# Mutations in a nanobody against a Pseudomonas winged helix-turn-helix protein

The binder covers a stretch of loop and an adjoining acidic, helical surface on a winged helix-turn-helix domain-containing protein from Pseudomonas. The binder is a nanobody (VHH), with three variable loops, CDR1 to CDR3, on a framework. All structures here are predicted, and every binding outcome is inferred from them without measurement.

Target: MSIPDFQSVMRPVLEAVRDGVAIPLGALRECIADVFQLTEDERKERLPSGHQTVINNRVGWSRTYLNKAGLLTIPNKGMVQITDRGRHALASGLARICCGLAQAVSRIC

Starting nanobody: EVQLVESGGGLVQAGESLRLSCAASGSIANSILMGWYRQPPGKQREGVAAIFRDGQAGYAESVKGRFAISKANAKNTVYLQMNSLRPEDTAVYYCKVNTRGNSYWGQGTQVTVSS

Predicted starting complex, target first:
């Protein structure tokens, strides 16, 4: 199993926070790694720069795009929380959430 | 495998407090996230509070400032302190523990807040 790209991570991130509780980014990262059943080697794999792991980088990008699209917020430093728009995106039943032109837009990829 | 048993529910008047406990029968040392959920009458289950292994806690907006989640790792127990209770807080409250690869739920405890 390869480490997922950030677009593949976007819907699982929303699903991880769907219940409305603000969740620490650290918990989100571990939950996503668990969802994709990453091995210990995959969880530890680092970017060429060495600054962070690949999976943490992908979760970070997913969070950034979801936040820009208004599907989640950052209520406090290091926390993530779903919005009503994020809940509607999940309810639409789309298999993937993809980036759009003017804003992140939920659609089938 | 982890078994979870909630306690501390009951009938109270609006403005009063309750403290829920969730006792785990197995080790929660490998837990990623522990939390409380509730199911109001006729509604879907919703998240209330969660606590990460490092002690960081998050809340649903409807309970922020009134409820406090905590844990005692030595006792394998998670707590929910519920202050300034409202009739809208009436629900069955469930404990949940997420470990790597698994999630576990308690049986639930009824909280009823009368006005």
């Amino acid at each position: 199993m390869s480490i997922p790209d950030f677009q593949s991570v976007m819907r699982p991130v929303l699903e991880a926070v769907r219940d409305g509780v603000a969740i620490p980014l650290g918990a989100l990262r571990e939950c996503i790694a668990d969802v994709f059943q990453l091995t210990e080697d995959e969880r530890k794999e680092r970017l060429p720069s060495g600054h962070q792991t690949v999976i943490n980088n992908r979760v970070g990008w997913s969070r950034t795009y979801l936040n820009k699209a208004g599907l989640l917020t950052i209520p406090n430093k290091g926390m993530v929380q779903i919005t009503d728009r994020g809940r509607h995106a999940l309810a639409s039943g789309l298999a993937r959430i993809c980036c759009g032109l003017a804003q992140a837009v939920s659609r089938i990829c | 495998e982890v078994q979870l048993v909630e306690s501390g529910g009951g009938l109270v008047q609006a403005g009063e407090s309750l403290r829920l406990s969730c006792a785990a029968s197995g080790s929660i040392a490998n837990s990623i996230l522990m939390g409380w959920y509730r199911q109001p009458p006729g509604k879907q289950r919703e998240g209330v509070a969660a606590i990460f292994r490092d002690g960081q806690a998050g809340y649903a907006e409807s309970v922020k400032g009134r409820f406090a989640i905590s844990k005692a790792n030595a006792k394998n127990t998670v707590y929910l302190q519920m202050n300034s209770l409202r009739p809208e807080d009436t629900a069955v409250y469930y404990c949940k523990v997420n470990t790597r690869g698994n999630s576990y739920w308690g049986q639930g405890t009824q909280v009823t807040v009368s006005s």

Numbering is sequential along each chain. In the starting model, the nanobody's framework residues Tyr37 and Gly47 hydrogen-bond to target Asp19. CDR2 lies along the target from Ala22 to Glu30, and CDR3 reaches target Asp34, Glu40 and Arg43. Each round mutates the nanobody and compares the result with the parent, the best design so far.

## Round 1: Ile32 to Phe

Ile32 to Phe is expected to reduce affinity sharply. This CDR1 isoleucine packs against target Glu30, whereas the variant cannot be placed reliably on the target. A broad, rigid ring may fit poorly against the helix.

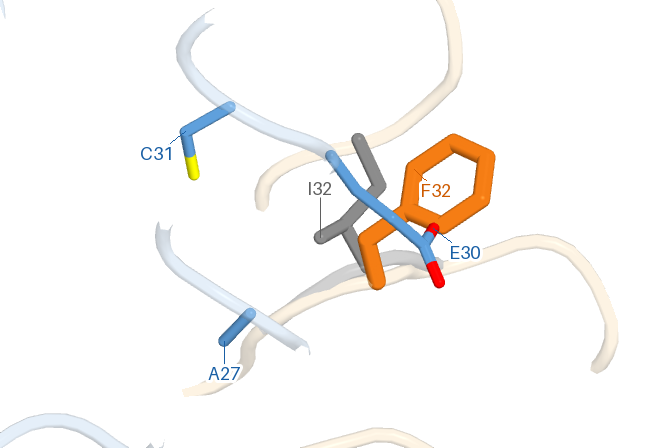
Ile32 to Phe, laid onto the parent's pose near target Ala27, Glu30 and Cys31, with the old side chain gray, the new one orange and target residues blue. Throughout, dashed lines are the polar contacts of just the one model drawn; some don't hold up in repeat predictions, and the text doesn't count them.

## Round 2: Ala50 to Val

With Ala50 to Val in CDR2, computed binding goes down steeply. Valine packs against target Val21, which alanine only grazes, but the nanobody shifts. Its Tyr59 loses hydrogen bonds to target Ala22 and Gln81, and its Phe52 leaves target Glu30. The added bulk probably pushes CDR2 out of register.

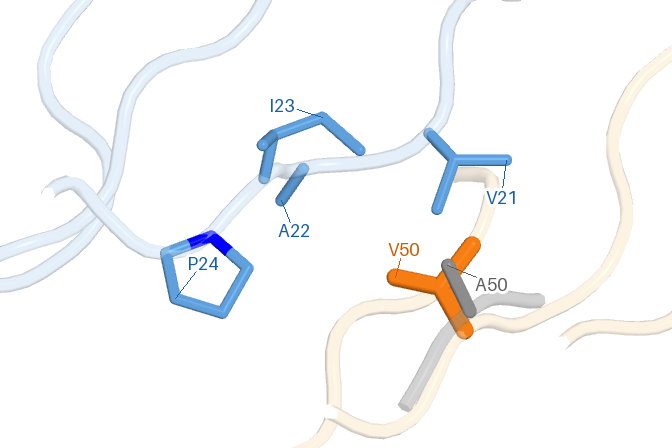
Ala50 to Val with target Val21, Ala22, Ile23 and Pro24.

## Round 3: Tyr59 to Asp and Arg100 to Glu

The double mutant is far less likely to bind, by the model, and has no dependable pose. In the parent, Tyr59 (CDR2) hydrogen-bonds through its backbone to target Ala22 and Gln81, and Arg100 (CDR3) forms a salt bridge with target Glu40. Two new acids may be repelled by this acidic surface, though their effects cannot be separated.

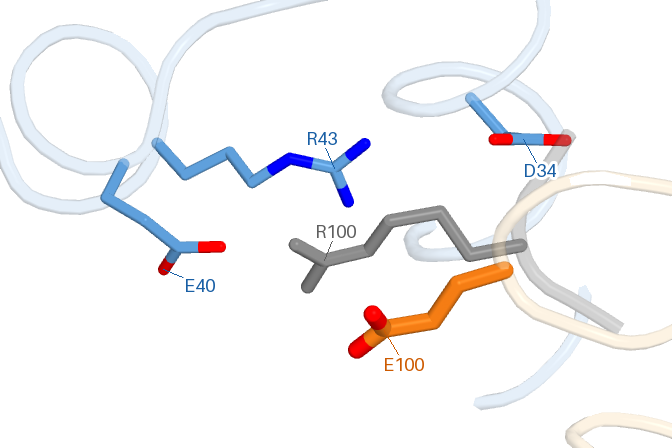
Arg100 to Glu, laid onto the parent's pose near target Asp34, Glu40 and Arg43.

## Round 4: Ala57 to Trp

Ala57 to Trp is expected to reduce affinity greatly. The CDR2 alanine just brushes target Met79, and tryptophan leaves the binding position uncertain. There may be too little room for so large a ring.

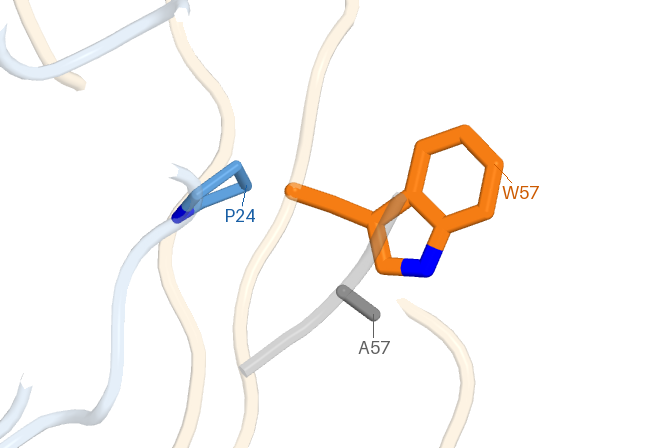
Ala57 to Trp with target Pro24.

## Round 5: Arg53 to Lys and Tyr59 to Met

Computed binding goes far down with these two CDR2 mutations, and no credible complex emerges. Lysine keeps the charge that Arg53 uses to pair with target Glu30, and methionine keeps the backbone through which Tyr59 bonds. Side-chain shape may therefore matter at one or both positions.

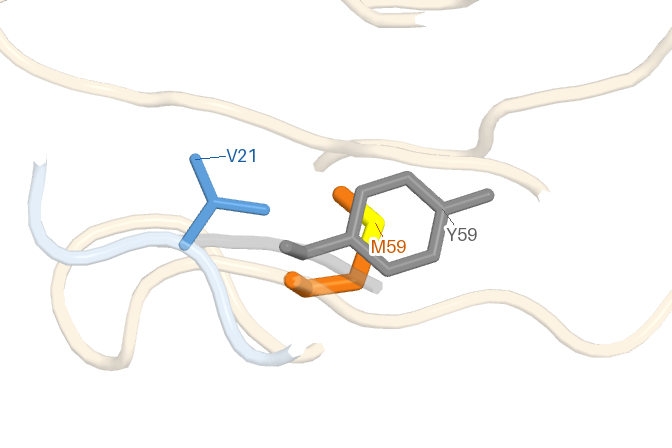
Tyr59 to Met with target Val21.

## Round 6: Leu33 to Gly

By the model, Leu33 to Gly makes the nanobody much less likely to bind. The CDR1 leucine lightly touches target Ile23 and Ala27, while glycine makes no lasting contact. Nanobody Phe52 moves from target Gly26 and Glu30 toward Ile23, suggesting that a side chain at 33 helps support it.

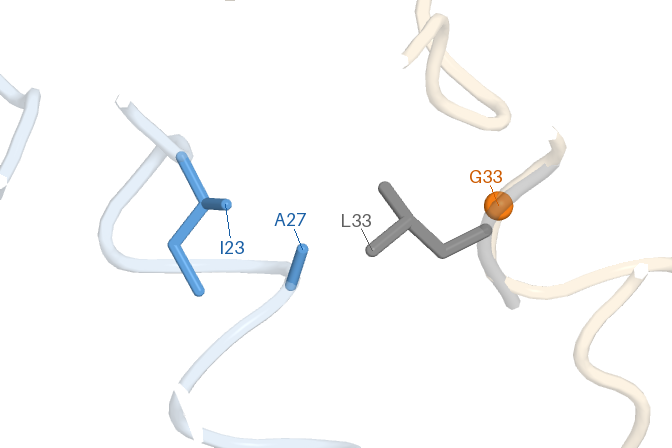
Leu33 to Gly with target Ile23 and Ala27.

## Round 7: Phe52 to Tyr

Phe52 to Tyr is expected to enhance affinity. The CDR2 ring still packs against target Pro24, Gly26, Ala27 and Glu30, and now adds hydrogen bonds to Glu30 and the Gly26 backbone. The new hydroxyl plausibly outweighs the loss of the bond from nanobody Tyr37 to target Asp19. This variant becomes the parent.

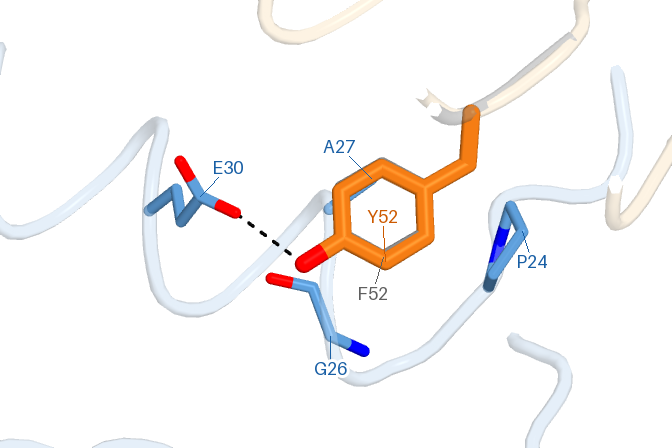
Phe52 to Tyr with target Pro24, Gly26, Ala27 and Glu30.

## Round 8: Arg100 to Gln

Computed binding goes down with Arg100 to Gln. Arginine pairs with target Glu40 and packs against target Arg43 despite their like charges, while the shorter, neutral glutamine holds neither. Nanobody Tyr52 also trades its bonds to target Gly26 and Glu30 for one to Ala22. The lost salt bridge is a likely cause.

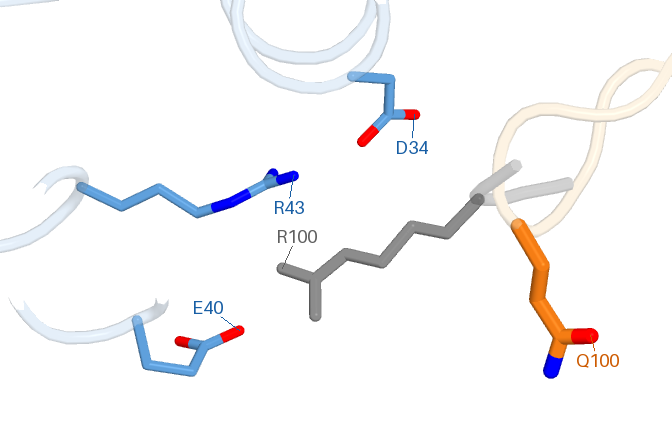
Arg100 to Gln with target Asp34, Glu40 and Arg43.

## Round 9: Tyr52 to Lys and Arg100 to Asn

Together these mutations are expected to reduce affinity severely, and the model finds no trustworthy pose. They remove both the ring lying on target Pro24 and Ala27 and the salt bridge to target Glu40. A flexible lysine is probably a poor substitute for that ring, but it is not tested alone.

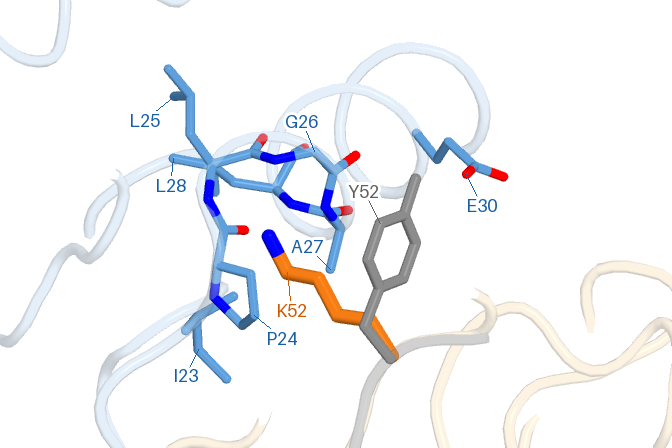
Tyr52 to Lys, laid onto the parent's pose near target Ile23, Pro24, Gly26, Ala27 and Glu30.

## Round 10: Gly101 to Phe

The Gly101 to Phe variant is far less likely to bind, by the model. This CDR3 glycine hydrogen-bonds through its backbone to target Asp34, and the variant's placement is unresolved. A bulky side chain may block that close approach or distort the loop.

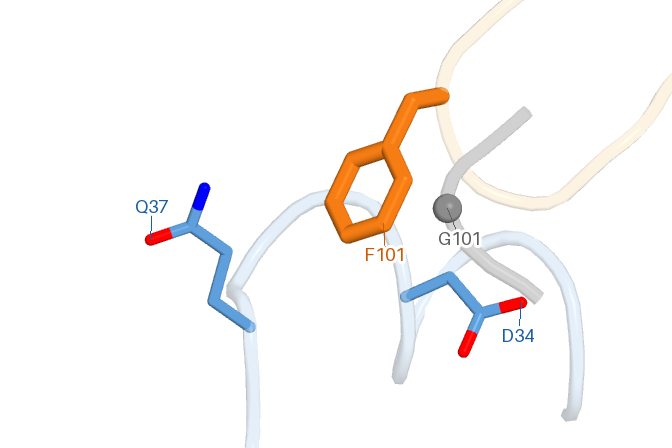
Gly101 to Phe with target Asp34 and Gln37.

## Round 11: Ile32 to Arg and Arg100 to Asn

This pair leaves computed binding about level, so the parent stays. Arg32 keeps the packing against target Glu30 and adds salt bridges to Glu30 and Asp34, plus a hydrogen bond to the target's Ile108 backbone. Asn100 gives up target Glu40 and Arg43. Gains at one position may offset losses at the other.

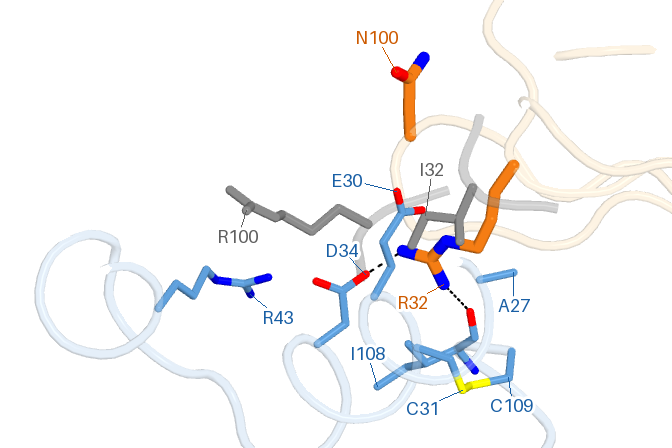
Ile32 to Arg and Arg100 to Asn with target Glu30, Asp34, Arg43 and Ile108.

## Round 12: Leu33 to Tyr and Ser103 to His

Computed binding goes up with these two mutations, and both are carried forward. Tyr33 skims target Cys31 instead of Ile23 and Ala27, and CDR3 position 103 has no persistent contact before or after. Nanobody Ile32 gains packing against target Ala27 and Cys31, and Tyr37 regains its bond to target Asp19, while Tyr52 loses its bonds to target Gly26 and Glu30. The interface seems to resettle, but neither mutation can be credited alone.

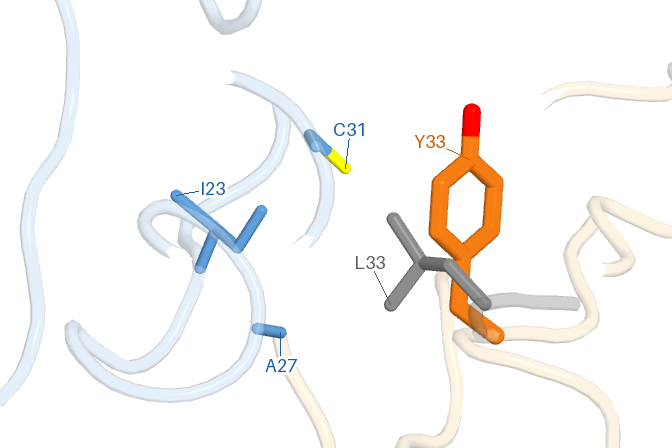
Leu33 to Tyr with target Ile23, Ala27 and Cys31.

## Round 13: Gly58 to Glu

Gly58 to Glu is expected to reduce affinity markedly. The CDR2 glycine sits in light contact with target Val21, Ala22 and Met79, and the variant has no well-defined pose. A charged side chain probably crowds this nonpolar spot.

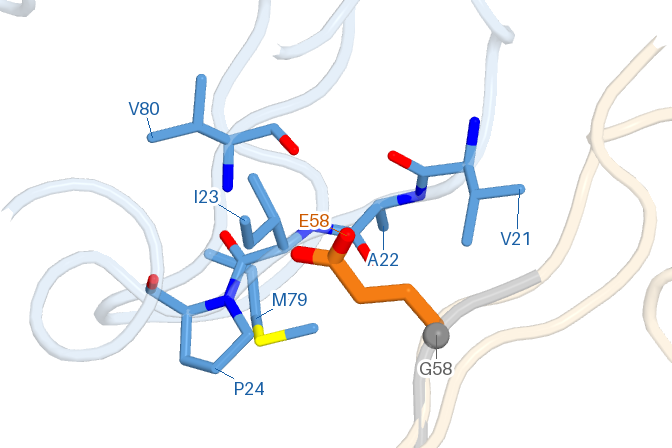
Gly58 to Glu, laid onto the parent's pose near target Val21, Ala22 and Met79.

## Round 14: Asn98 to Arg

With Asn98 to Arg in CDR3, the nanobody is more likely to bind, by the model. Asparagine only grazes target Cys31, whereas arginine packs against it and forms a salt bridge with target Asp34. Nanobody Tyr33 now packs against Cys31 too. A long, positive side chain appears to suit this acidic helix, and the variant becomes the parent.

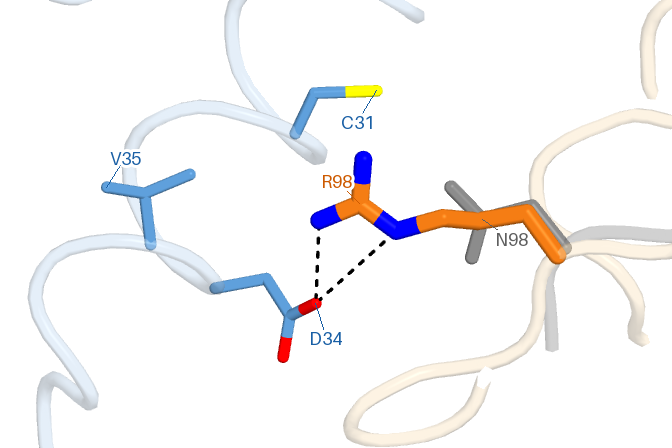
Asn98 to Arg with target Cys31, Asp34 and Val35.

## Round 15: Tyr52 to Val and Arg100 to Glu

Computed binding goes down heavily for this pair, which the model cannot position with confidence. In the parent, Tyr52 bonds to the target's Ala22 backbone and packs against Ile23, Pro24 and Ala27. Valine probably cannot span that patch, and Glu100 would face the like-charged target Glu40. Either could be responsible.

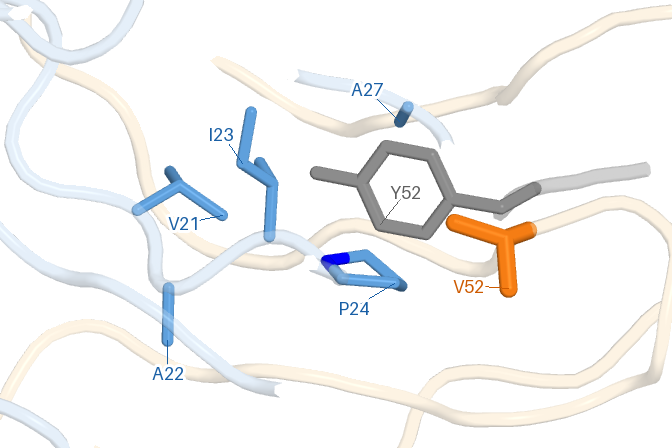
Tyr52 to Val with target Val21, Ala22, Ile23, Pro24 and Ala27.

## Round 16: Thr99 to Glu

Thr99 to Glu is expected to leave affinity essentially unchanged and is not kept. Both side chains make only glancing contact with target Asp34, which may explain why this CDR3 position tolerates an acid.

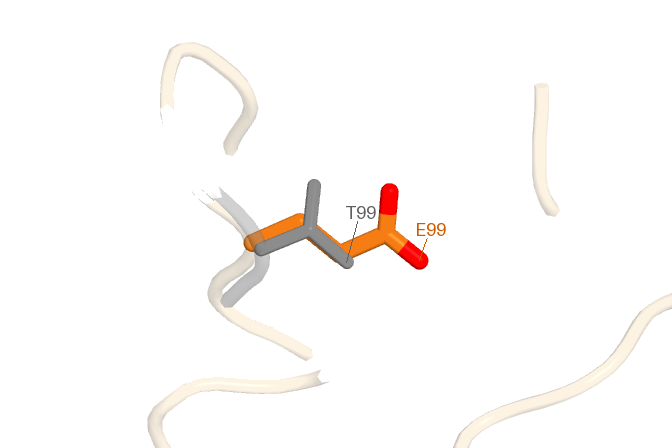
Thr99 to Glu, with no target residue close enough to be drawn.

## The best design

The round 14 variant is the best overall, combining Leu33 to Tyr, Phe52 to Tyr, Asn98 to Arg and Ser103 to His. Its interface is confidently modelled, and its predicted binding is far stronger than that of the starting nanobody.

Final nanobody: EVQLVESGGGLVQAGESLRLSCAASGSIANSIYMGWYRQPPGKQREGVAAIYRDGQAGYAESVKGRFAISKANAKNTVYLQMNSLRPEDTAVYYCKVRTRGNHYWGQGTQVTVSS

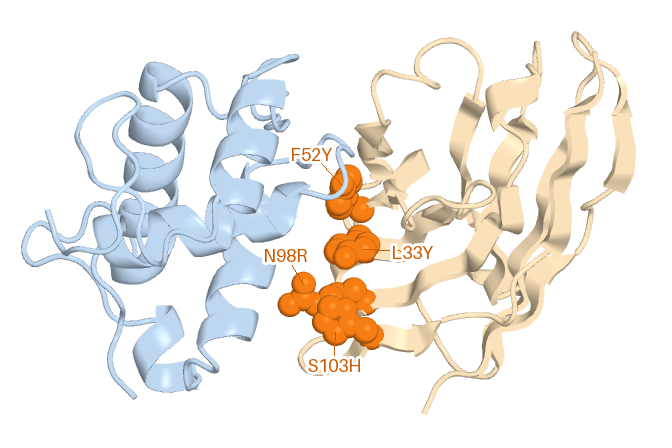
The final complex, with the target pale blue, the binder pale orange and side chains that differ from the start as orange spheres.

## What the predictions favor

The predictions favor long, positive side chains facing the target's acids: nanobody Arg53 at Glu30, Arg98 at Asp34 and Arg100 at Glu40. They also favor tyrosine at nanobody position 52, over target Ile23, Pro24 and Ala27, and a substantial side chain at 33, near target Cys31. Hydrogen bonds from nanobody Tyr37 and Gly47 to target Asp19, and from the Tyr59 backbone to target Ala22 and Gln81, complete the core of the interface.

Nanobody positions 50, 57, 58 and 101 appear to need small residues, since each enlargement tried greatly lowers computed binding. The predictions likewise disfavor phenylalanine at 32, glycine at 33, and giving up Arg100 without a compensating contact.